User: The target is an MmcQ/YjbR family DNA-binding protein from the Terrabacteria group, and the binder is a nanobody, numbered sequentially.

Target: MSPSDRPSSPAVWARLRAICEALPGTTHKISHGELAWSVGEGRKARQFATTWDHHHDDRNGVLFAAPPGAQEQLVAGTPDHYFRPPYYGVRGWVGMYLDVADVDWDVVELHLGDAHQHTRG

Starting binder: EVQLQASGGGFVQPGGSLRLSCAASGANLIFYISGWFRQAPGKEREFVSAIMGLVEERHYYADSVKGRFTISRDNSKNTVYLQMNSLRAEDTATYYCAWKGLGGSRGDYEYWGQGTQVTVSS

The predicted pose of the binder on its target:
Amino acid sequence: MSPSDRPSSPAVWARLRAICEALPGTTHKISHGELAWSVGEGRKARQFATTWDHHHDDRNGVLFAAPPGAQEQLVAGTPDHYFRPPYYGVRGWVGMYLDVADVDWDVVELHLGDAHQHTRG
Amino acid sequence: EVQLQASGGGFVQPGGSLRLSCAASGANLIFYISGWFRQAPGKEREFVSAIMGLVEERHYYADSVKGRFTISRDNSKNTVYLQMNSLRAEDTATYYCAWKGLGGSRGDYEYWGQGTQVTVSS
């Protein structure tokens, strides 16, 4: 089964954007083909989430900032759904796959809301 | 291994209150969705309430219990609570607590406690 057979539809991306862009003070930009969301504007913007649309592993999802300890617990507890992303992972960020059947959008909203709040301080 | 123990059921008159507890061992509750379900004799098990959150809590309720039941948790005791107020005869059921991981797909709850009986009768 090729990775292109996994459910990663425009509807998934649209819903992810709707969640992130409803969070107060959120801005976005496109960087290297990925949509990135930040708290604040300009040079004061602090990133809290970005899309993971990588051809290397042919998986699709979202990366998000997480509080200390969450990366280890989520990846160890539910490794089919969470991963430690390169680069971002050093800072404790978590990757979550969204190319799965029947995405649990309540869980996605939870993580993105927490990432936003964690990043605001 | 995750183990859940529900308690706090009992016999109460209509309009009364009970507080159910679900004590857990083997995992940290903040990395799970914790739910309450109930089953009356001859009926299917139904969702009552759920709580989740790593930082901020989110609370979910079935329409039939909104405004009367409050779900909460004490992370230091690894325990989830269901405060049941304004109890009615139709709330009579065996109540079960259950956990599932914070996964990316909807799925069935994975860990279930033994039930605790709630009986509302005059």

What is the site like?

Model: It spans two helices, a short stretch of strand and nearby loops, mixing hydrophobic and acidic residues. All structures and outcomes here are model predictions, untested by experiment. Each mutant builds on the template, the best binder so far.

User: Binder Gly53 grazes target Leu110, and binder Lys100 grazes target Asp104. Does G53V with K100F improve binding?

Model: No, predicted binding is far worse, with no reliable pose. Such light contacts don't explain why, though added bulk may distort the loops.

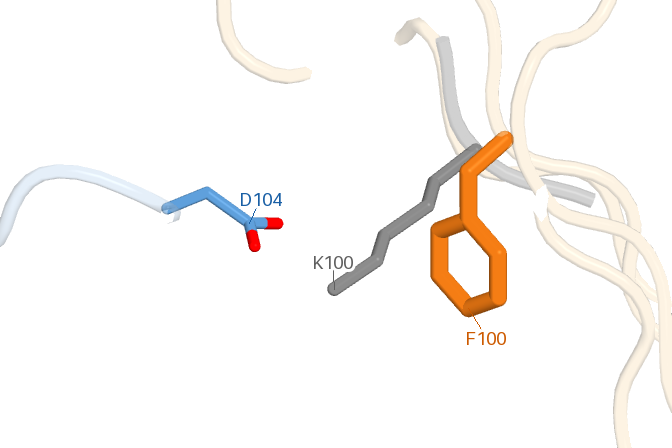
K100F near target Asp104, overlaid on the template's pose, with the old side chain gray, the new orange and target residues blue. Only one of the repeated predictions is pictured each time, with dashes for its possible hydrogen bonds; the text goes by what most predictions agree on, which may be fewer bonds.

User: Binder Gly103 brushes target residues including Thr78, His81 and Tyr82. Your verdict on G103A: tighter, looser or the same?

Model: Tighter, by prediction, so it becomes the template. Ala103 packs against target His81, and binder Phe31 gains target Ala70. The methyl probably fills a little space or steadies the loop.

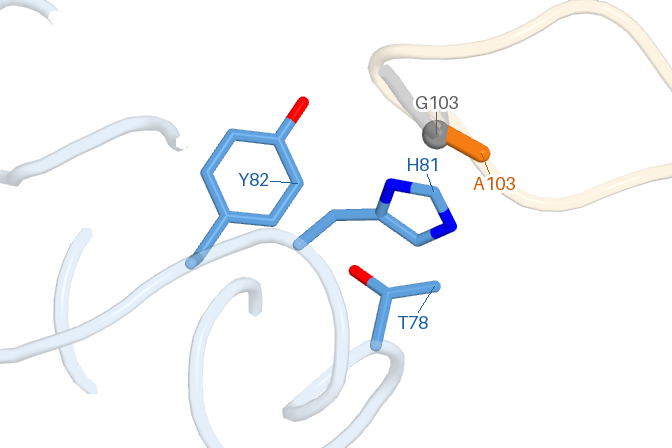
G103A with target Thr78, His81 and Tyr82.

User: Binder Phe31 rests on target Ala70, Gln73 and Leu74, Ile33 skims target Val107, Ser105 meets target Val100, and Arg106 forms salt bridges with target Asp104 and Asp106. Do F31L, I33V, S105V and R106S reduce the hold?

Model: Yes, the modelled hold is greatly reduced, and no dependable pose emerges. Losing an aromatic ring and a charge together may be too much.

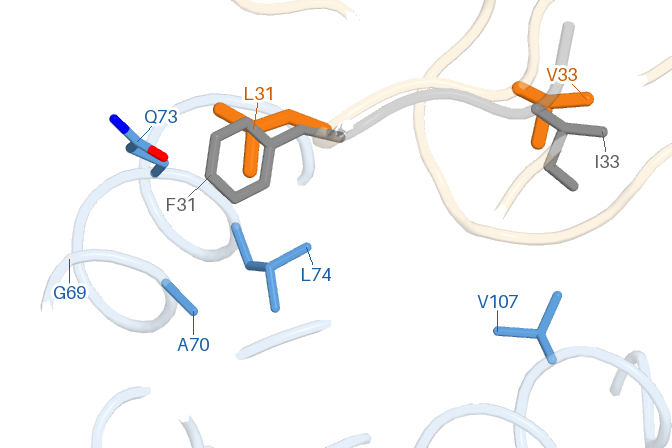
F31L and I33V with target Gly69, Ala70, Gln73, Leu74 and Val107.

User: Binder Glu56 hydrogen-bonds through its backbone to target Asp114, as Gly104 does to target His81 and Asp104. Does the E56L, G104I mutant retain less affinity than the template?

Model: No, it is predicted to hold far more, and becomes the template. The backbone bonds survive, Leu56 packs on target Gln117, and Ile104 nestles against target His81, Tyr82, Met96 and Val100. Filling that largely hydrophobic pocket and removing a negative charge near Asp114 may both help.

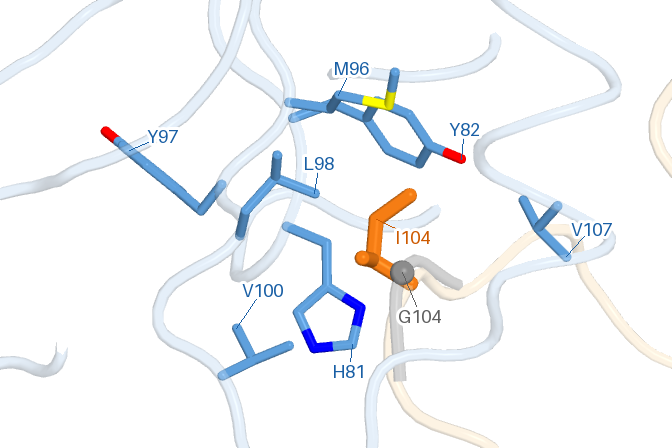
G104I amid target His81, Tyr82, Met96 and Val100.

User: Binder Ile33 skims target Val107, Leu56 meets target Gln117, Arg58 pairs with target Asp114, and Leu102 sits against target Leu74 and Val107. Do I33Y, L56R, R58W and L102I improve binding?

Model: No, computed binding is far worse, without a credible pose. Tryptophan cannot keep the salt bridge, and isoleucine branches differently from leucine, but no single cause is isolated.

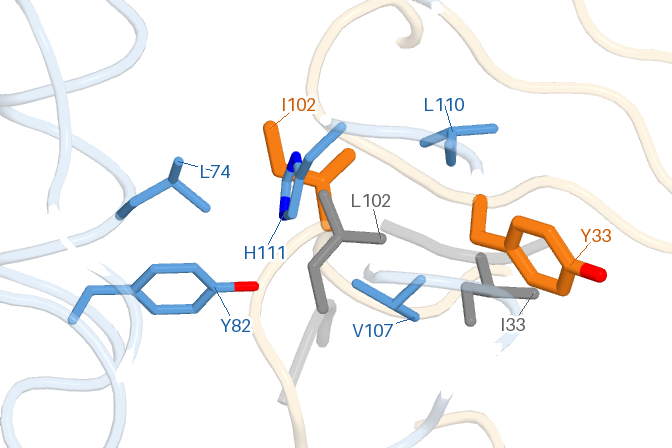
L102I and I33Y near target Leu74, Tyr82 and Val107.

User: Binder Ile33, Arg58 and Leu102 keep those contacts, and Arg106 pairs with target Asp102 and Asp104. Your verdict on I33N, R58K, L102N and R106S?

Model: Much looser, the model suggests, and it finds no convincing pose. Polar asparagine plausibly suits the hydrophobic patch around target Leu74 and Val107 poorly.

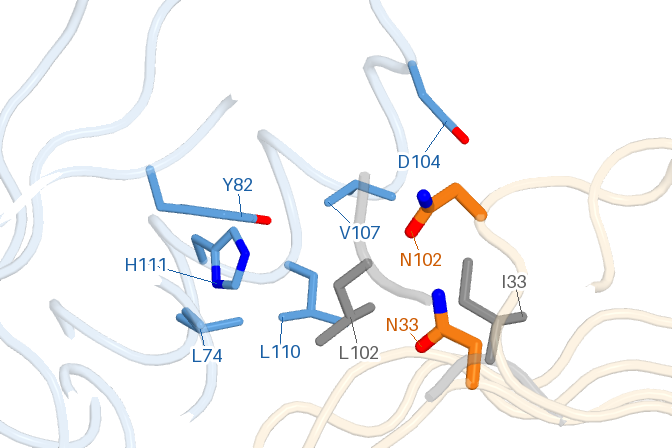
L102N and I33N overlaid on the template's pose, near target Leu74, Val107 and Leu110.

User: Does R106K alone, at the binder arginine pairing with target Asp102 and Asp104, reduce the hold?

Model: No, the predicted hold is about the same, and the template stays. Lysine loses the salt bridges but keeps the packing and the backbone bond to target Asp102, so those bridges seem dispensable.

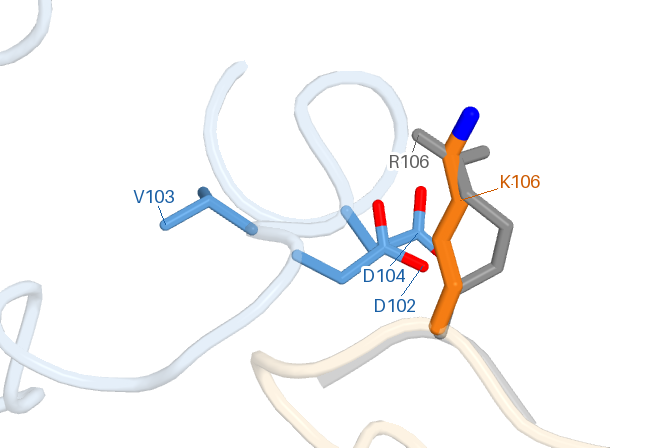
R106K with target Asp102, Val103 and Asp104.

User: Binder Phe31 lies on target Ala70 and Gln73. Does F31V retain less affinity?

Model: Yes, less is expected. Valine touches target Gln73 and Leu74 but loses Ala70, and binder Arg58 drops its bond to the backbone of target Glu109. A broad ring probably covers this helix better.

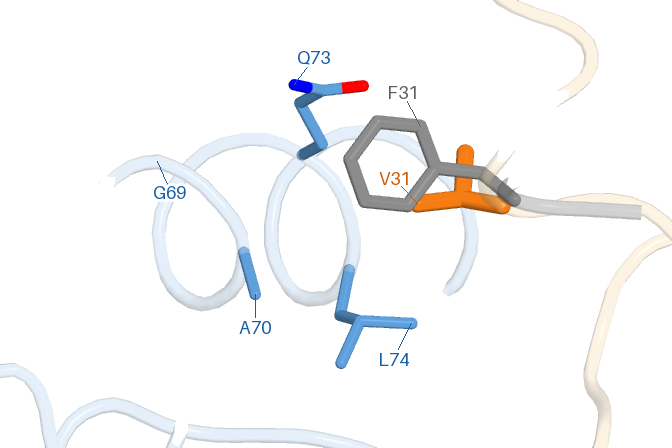
F31V with target Gly69, Ala70, Gln73 and Leu74.

User: Binder Leu29, Gly101 and Glu110 have no steady contacts, while Arg106 pairs with target Asp102 and Asp104. Do L29I, G101H, R106K and E110D improve binding?

Model: Yes, predicted binding goes up, and all four enter the template. His101 reaches target Gly77, while Ile29 and Asp110 make no lasting contact. R106K was neutral alone, so the histidine is a plausible but unconfirmed contributor.

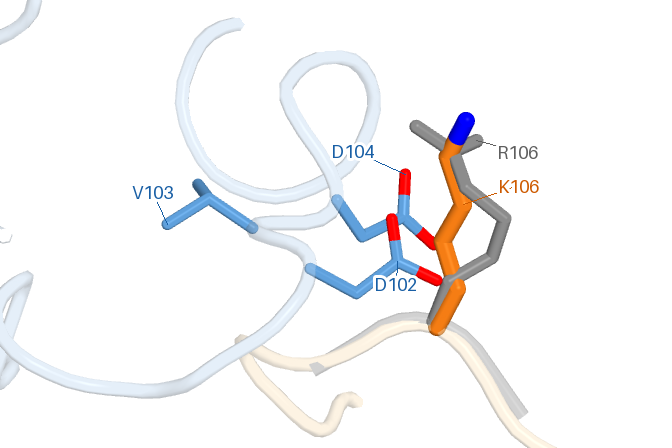
R106K beside target Asp102, Val103 and Asp104.

User: Binder Phe31 covers target Gly69, Ala70 and Gln73, and Ile104 occupies the pocket by target Met96. Your verdict on F31L with I104V?

Model: Looser, as modelled. Val104 keeps the same partners, whereas Leu31 gives up target Gly69 and Ala70 for Leu74. That echoes F31V, though the smaller valine may also cost something.

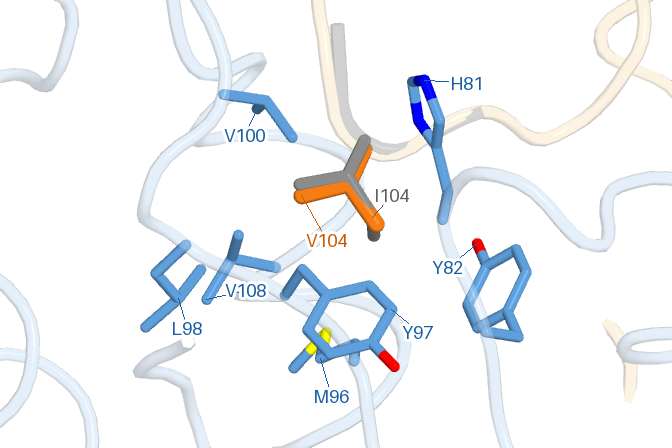
I104V amid target His81, Tyr82, Met96 and Val100.

User: Binder Met52 lies on target Asp106, Val107 and Leu110, and Val55 on target Pro67, Asp114 and Gln117. Binder Lys100 grazes target Asp104, and Lys106 contacts target Asp102 and Asp104. Do M52G, V55F, K100R and K106R reduce the hold?

Model: Yes, the computed hold is reduced, and the pose shifts. Phe55 reaches target Ala65 and His118, and Arg100 gains salt bridges, but Gly52 hardly makes contact, Arg106 disengages and binder Arg58 loses its salt bridge. The bulky ring may push the binder out of position.

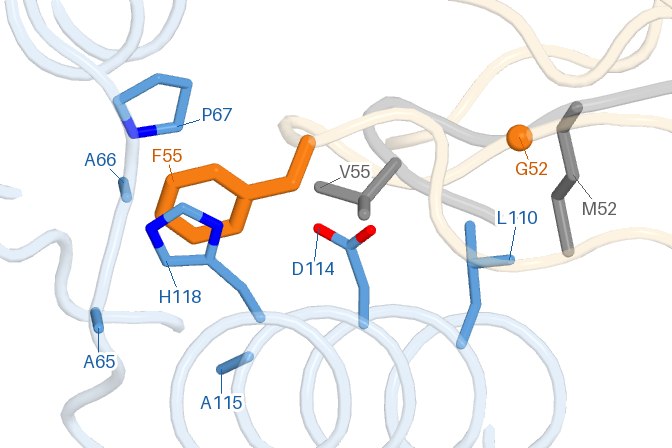
V55F and M52G near target Ala65, Pro67, Leu110, Asp114 and His118.

User: Binder Met52, Ile104 and Lys106 sit as before, and His101 touches target Gly77. Do M52G, H101P, I104T and K106R leave less affinity?

Model: Yes, less is predicted. Gly52 sheds its packing, Pro101 meets target Thr78, and Arg106 pairs with target Asp102. Thr104 adds hydrogen bonds to target His81 and Tyr97 but loses Val100, so polar bonds may not repay lost hydrophobic packing.

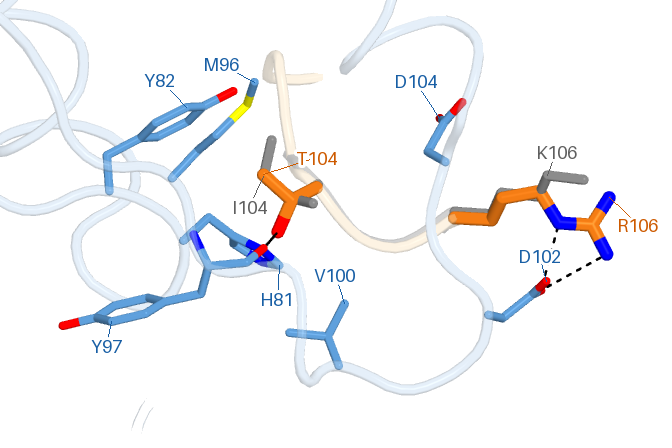
I104T and K106R near target His81, Tyr97, Val100 and Asp102.

User: Binder Leu54 and Leu56 touch target Pro67 and Gln117 respectively, Leu102 meets target Leu74 and Val107, and Lys106 bonds to the backbone of target Asp102. Do L54N, L56W, L102W and K106P improve binding?

Model: No, expected binding is far worse, with no trustworthy pose. Tryptophan may be too large at 102, and proline has no backbone NH to donate.

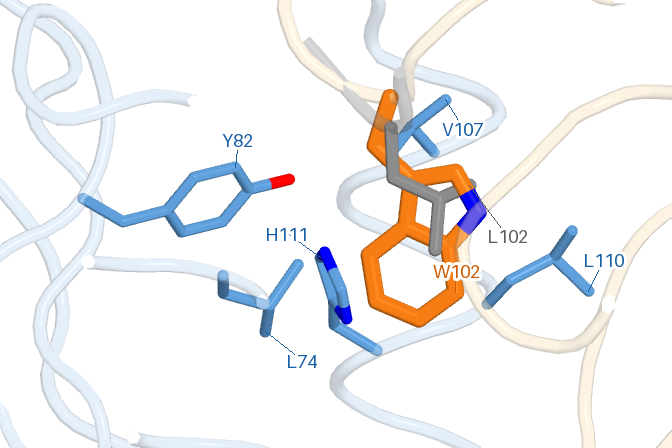
L102W near target Leu74, Tyr82 and Val107.

User: Binder Met52 still covers target Asp106, Val107 and Leu110, with Leu56 on target Gln117, His101 on target Gly77 and Lys106 on target Asp102. Your verdict on M52G, L56G, H101P and K106R?

Model: About the same, by prediction, so the template stands. Packing fades at 52, 56 and 101, but Gly56 keeps its backbone bond, and Arg106 and binder Lys100 gain salt bridges. Three of these mutations also accompanied I104T, which casts suspicion on that threonine.

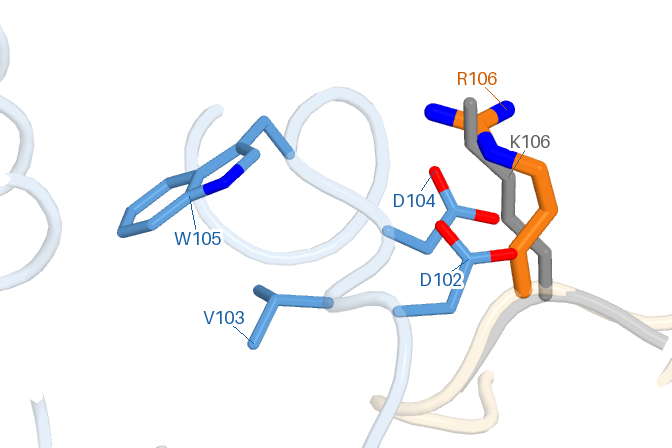
K106R with target Asp102, Val103, Asp104 and Trp105.

User: Binder Phe31 covers target Gly69, Ala70 and Gln73, Met52 sits as before, and Tyr32 and Gly107 lack steady contacts. Do F31Y, Y32F, M52A and G107S reduce the hold?

Model: No, the modelled hold becomes firmer, making this the template. Tyr31 keeps the ring's contacts, Ala52 only brushes target Leu110, and Phe32 and Ser107 have no steady partners. Binder Arg58 regains its bond to target Glu109, but the contacts don't clearly explain the gain.

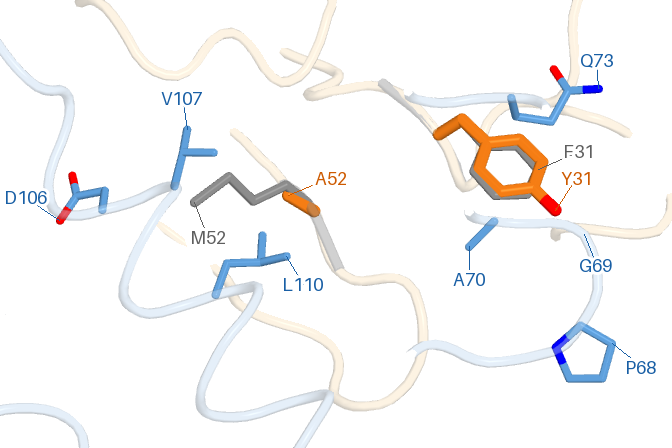
F31Y and M52A near target Gly69, Ala70, Gln73 and Leu110.

User: Binder Tyr31 covers that same patch, Leu56 meets target Asp114 and Gln117, His101 target Gly77, and Lys106 target Asp102 and Asp104. Do Y31F, L56E, H101N and K106R leave less affinity?

Model: Yes, far less is predicted. Phe31 and Glu56 keep their partners and Arg106 adds a salt bridge, but Asn101 loosens, and binder Arg58 loses its bonds to the backbone of target Glu109 and Leu110. Repulsion between Glu56 and target Asp114 is one possible cause.

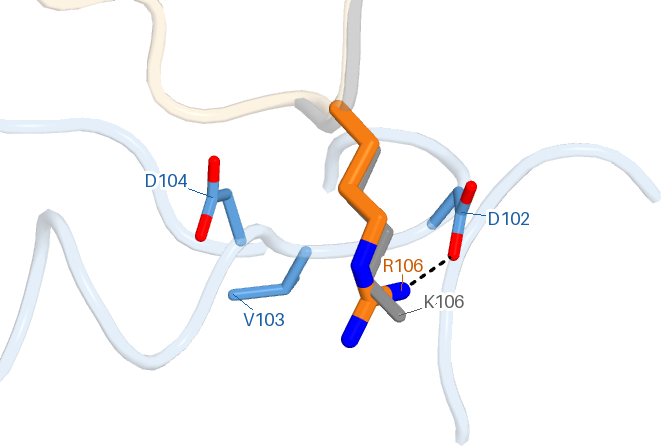
K106R beside target Asp102, Val103 and Asp104.

User: Binder Leu102 packs against target Leu74 and Val107, and Ser105 bonds to the backbone of target Ala101. Do L102G and S105R improve binding?

Model: No, computed binding is far worse, and no reliable pose remains. Glycine would leave the hydrophobic patch uncovered, and arginine may crowd the serine's place.

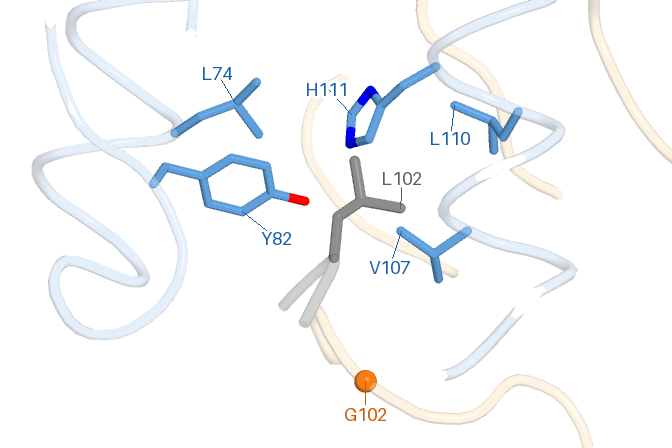
L102G overlaid on the template's pose, near target Leu74, Tyr82 and Val107.

User: Which design is best overall?

Model: The template carrying L29I, F31Y, Y32F, M52A, E56L, G101H, G103A, G104I, R106K, G107S and E110D. It is predicted to bind far better than the start, with a confidently modelled interface.

Final binder: EVQLQASGGGFVQPGGSLRLSCAASGANIIYFISGWFRQAPGKEREFVSAIAGLVLERHYYADSVKGRFTISRDNSKNTVYLQMNSLRAEDTATYYCAWKHLAISKSDYDYWGQGTQVTVSS

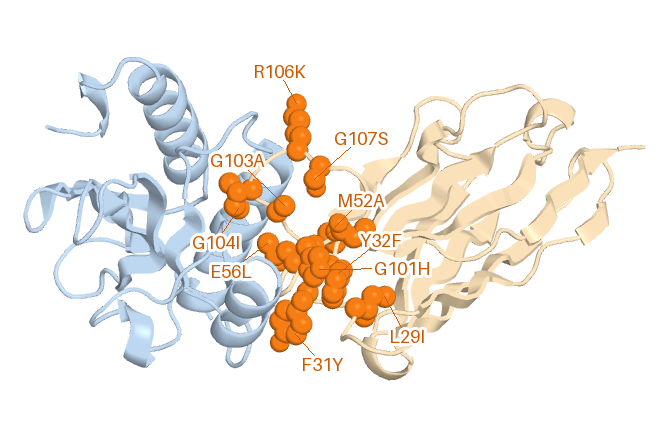
The whole final complex, target pale blue and binder pale orange, with side chains that differ from the start as orange spheres.

User: What does this target want from a binder?

Model: The predictions favor a CDR3 with Leu102 against target Leu74 and Val107, Ile104 in the pocket of target His81, Tyr82, Met96 and Val100, and backbone bonds along the neighbouring acidic loop. They favor alanine at binder 103, serine at 105, and either lysine or arginine at 106. Binder 31 prefers an aromatic ring over target Ala70 and Gln73. In CDR2, the backbone of binder 54 to 56 and the side chain of Arg58 engage target Asp114, while 52 can be small.

They disfavor aliphatic replacements at binder 31 and, less certainly because other mutations came along, glutamate at 56, a bulky ring at 55, threonine at 104, and any replacement of Arg58, Leu102 or Ser105.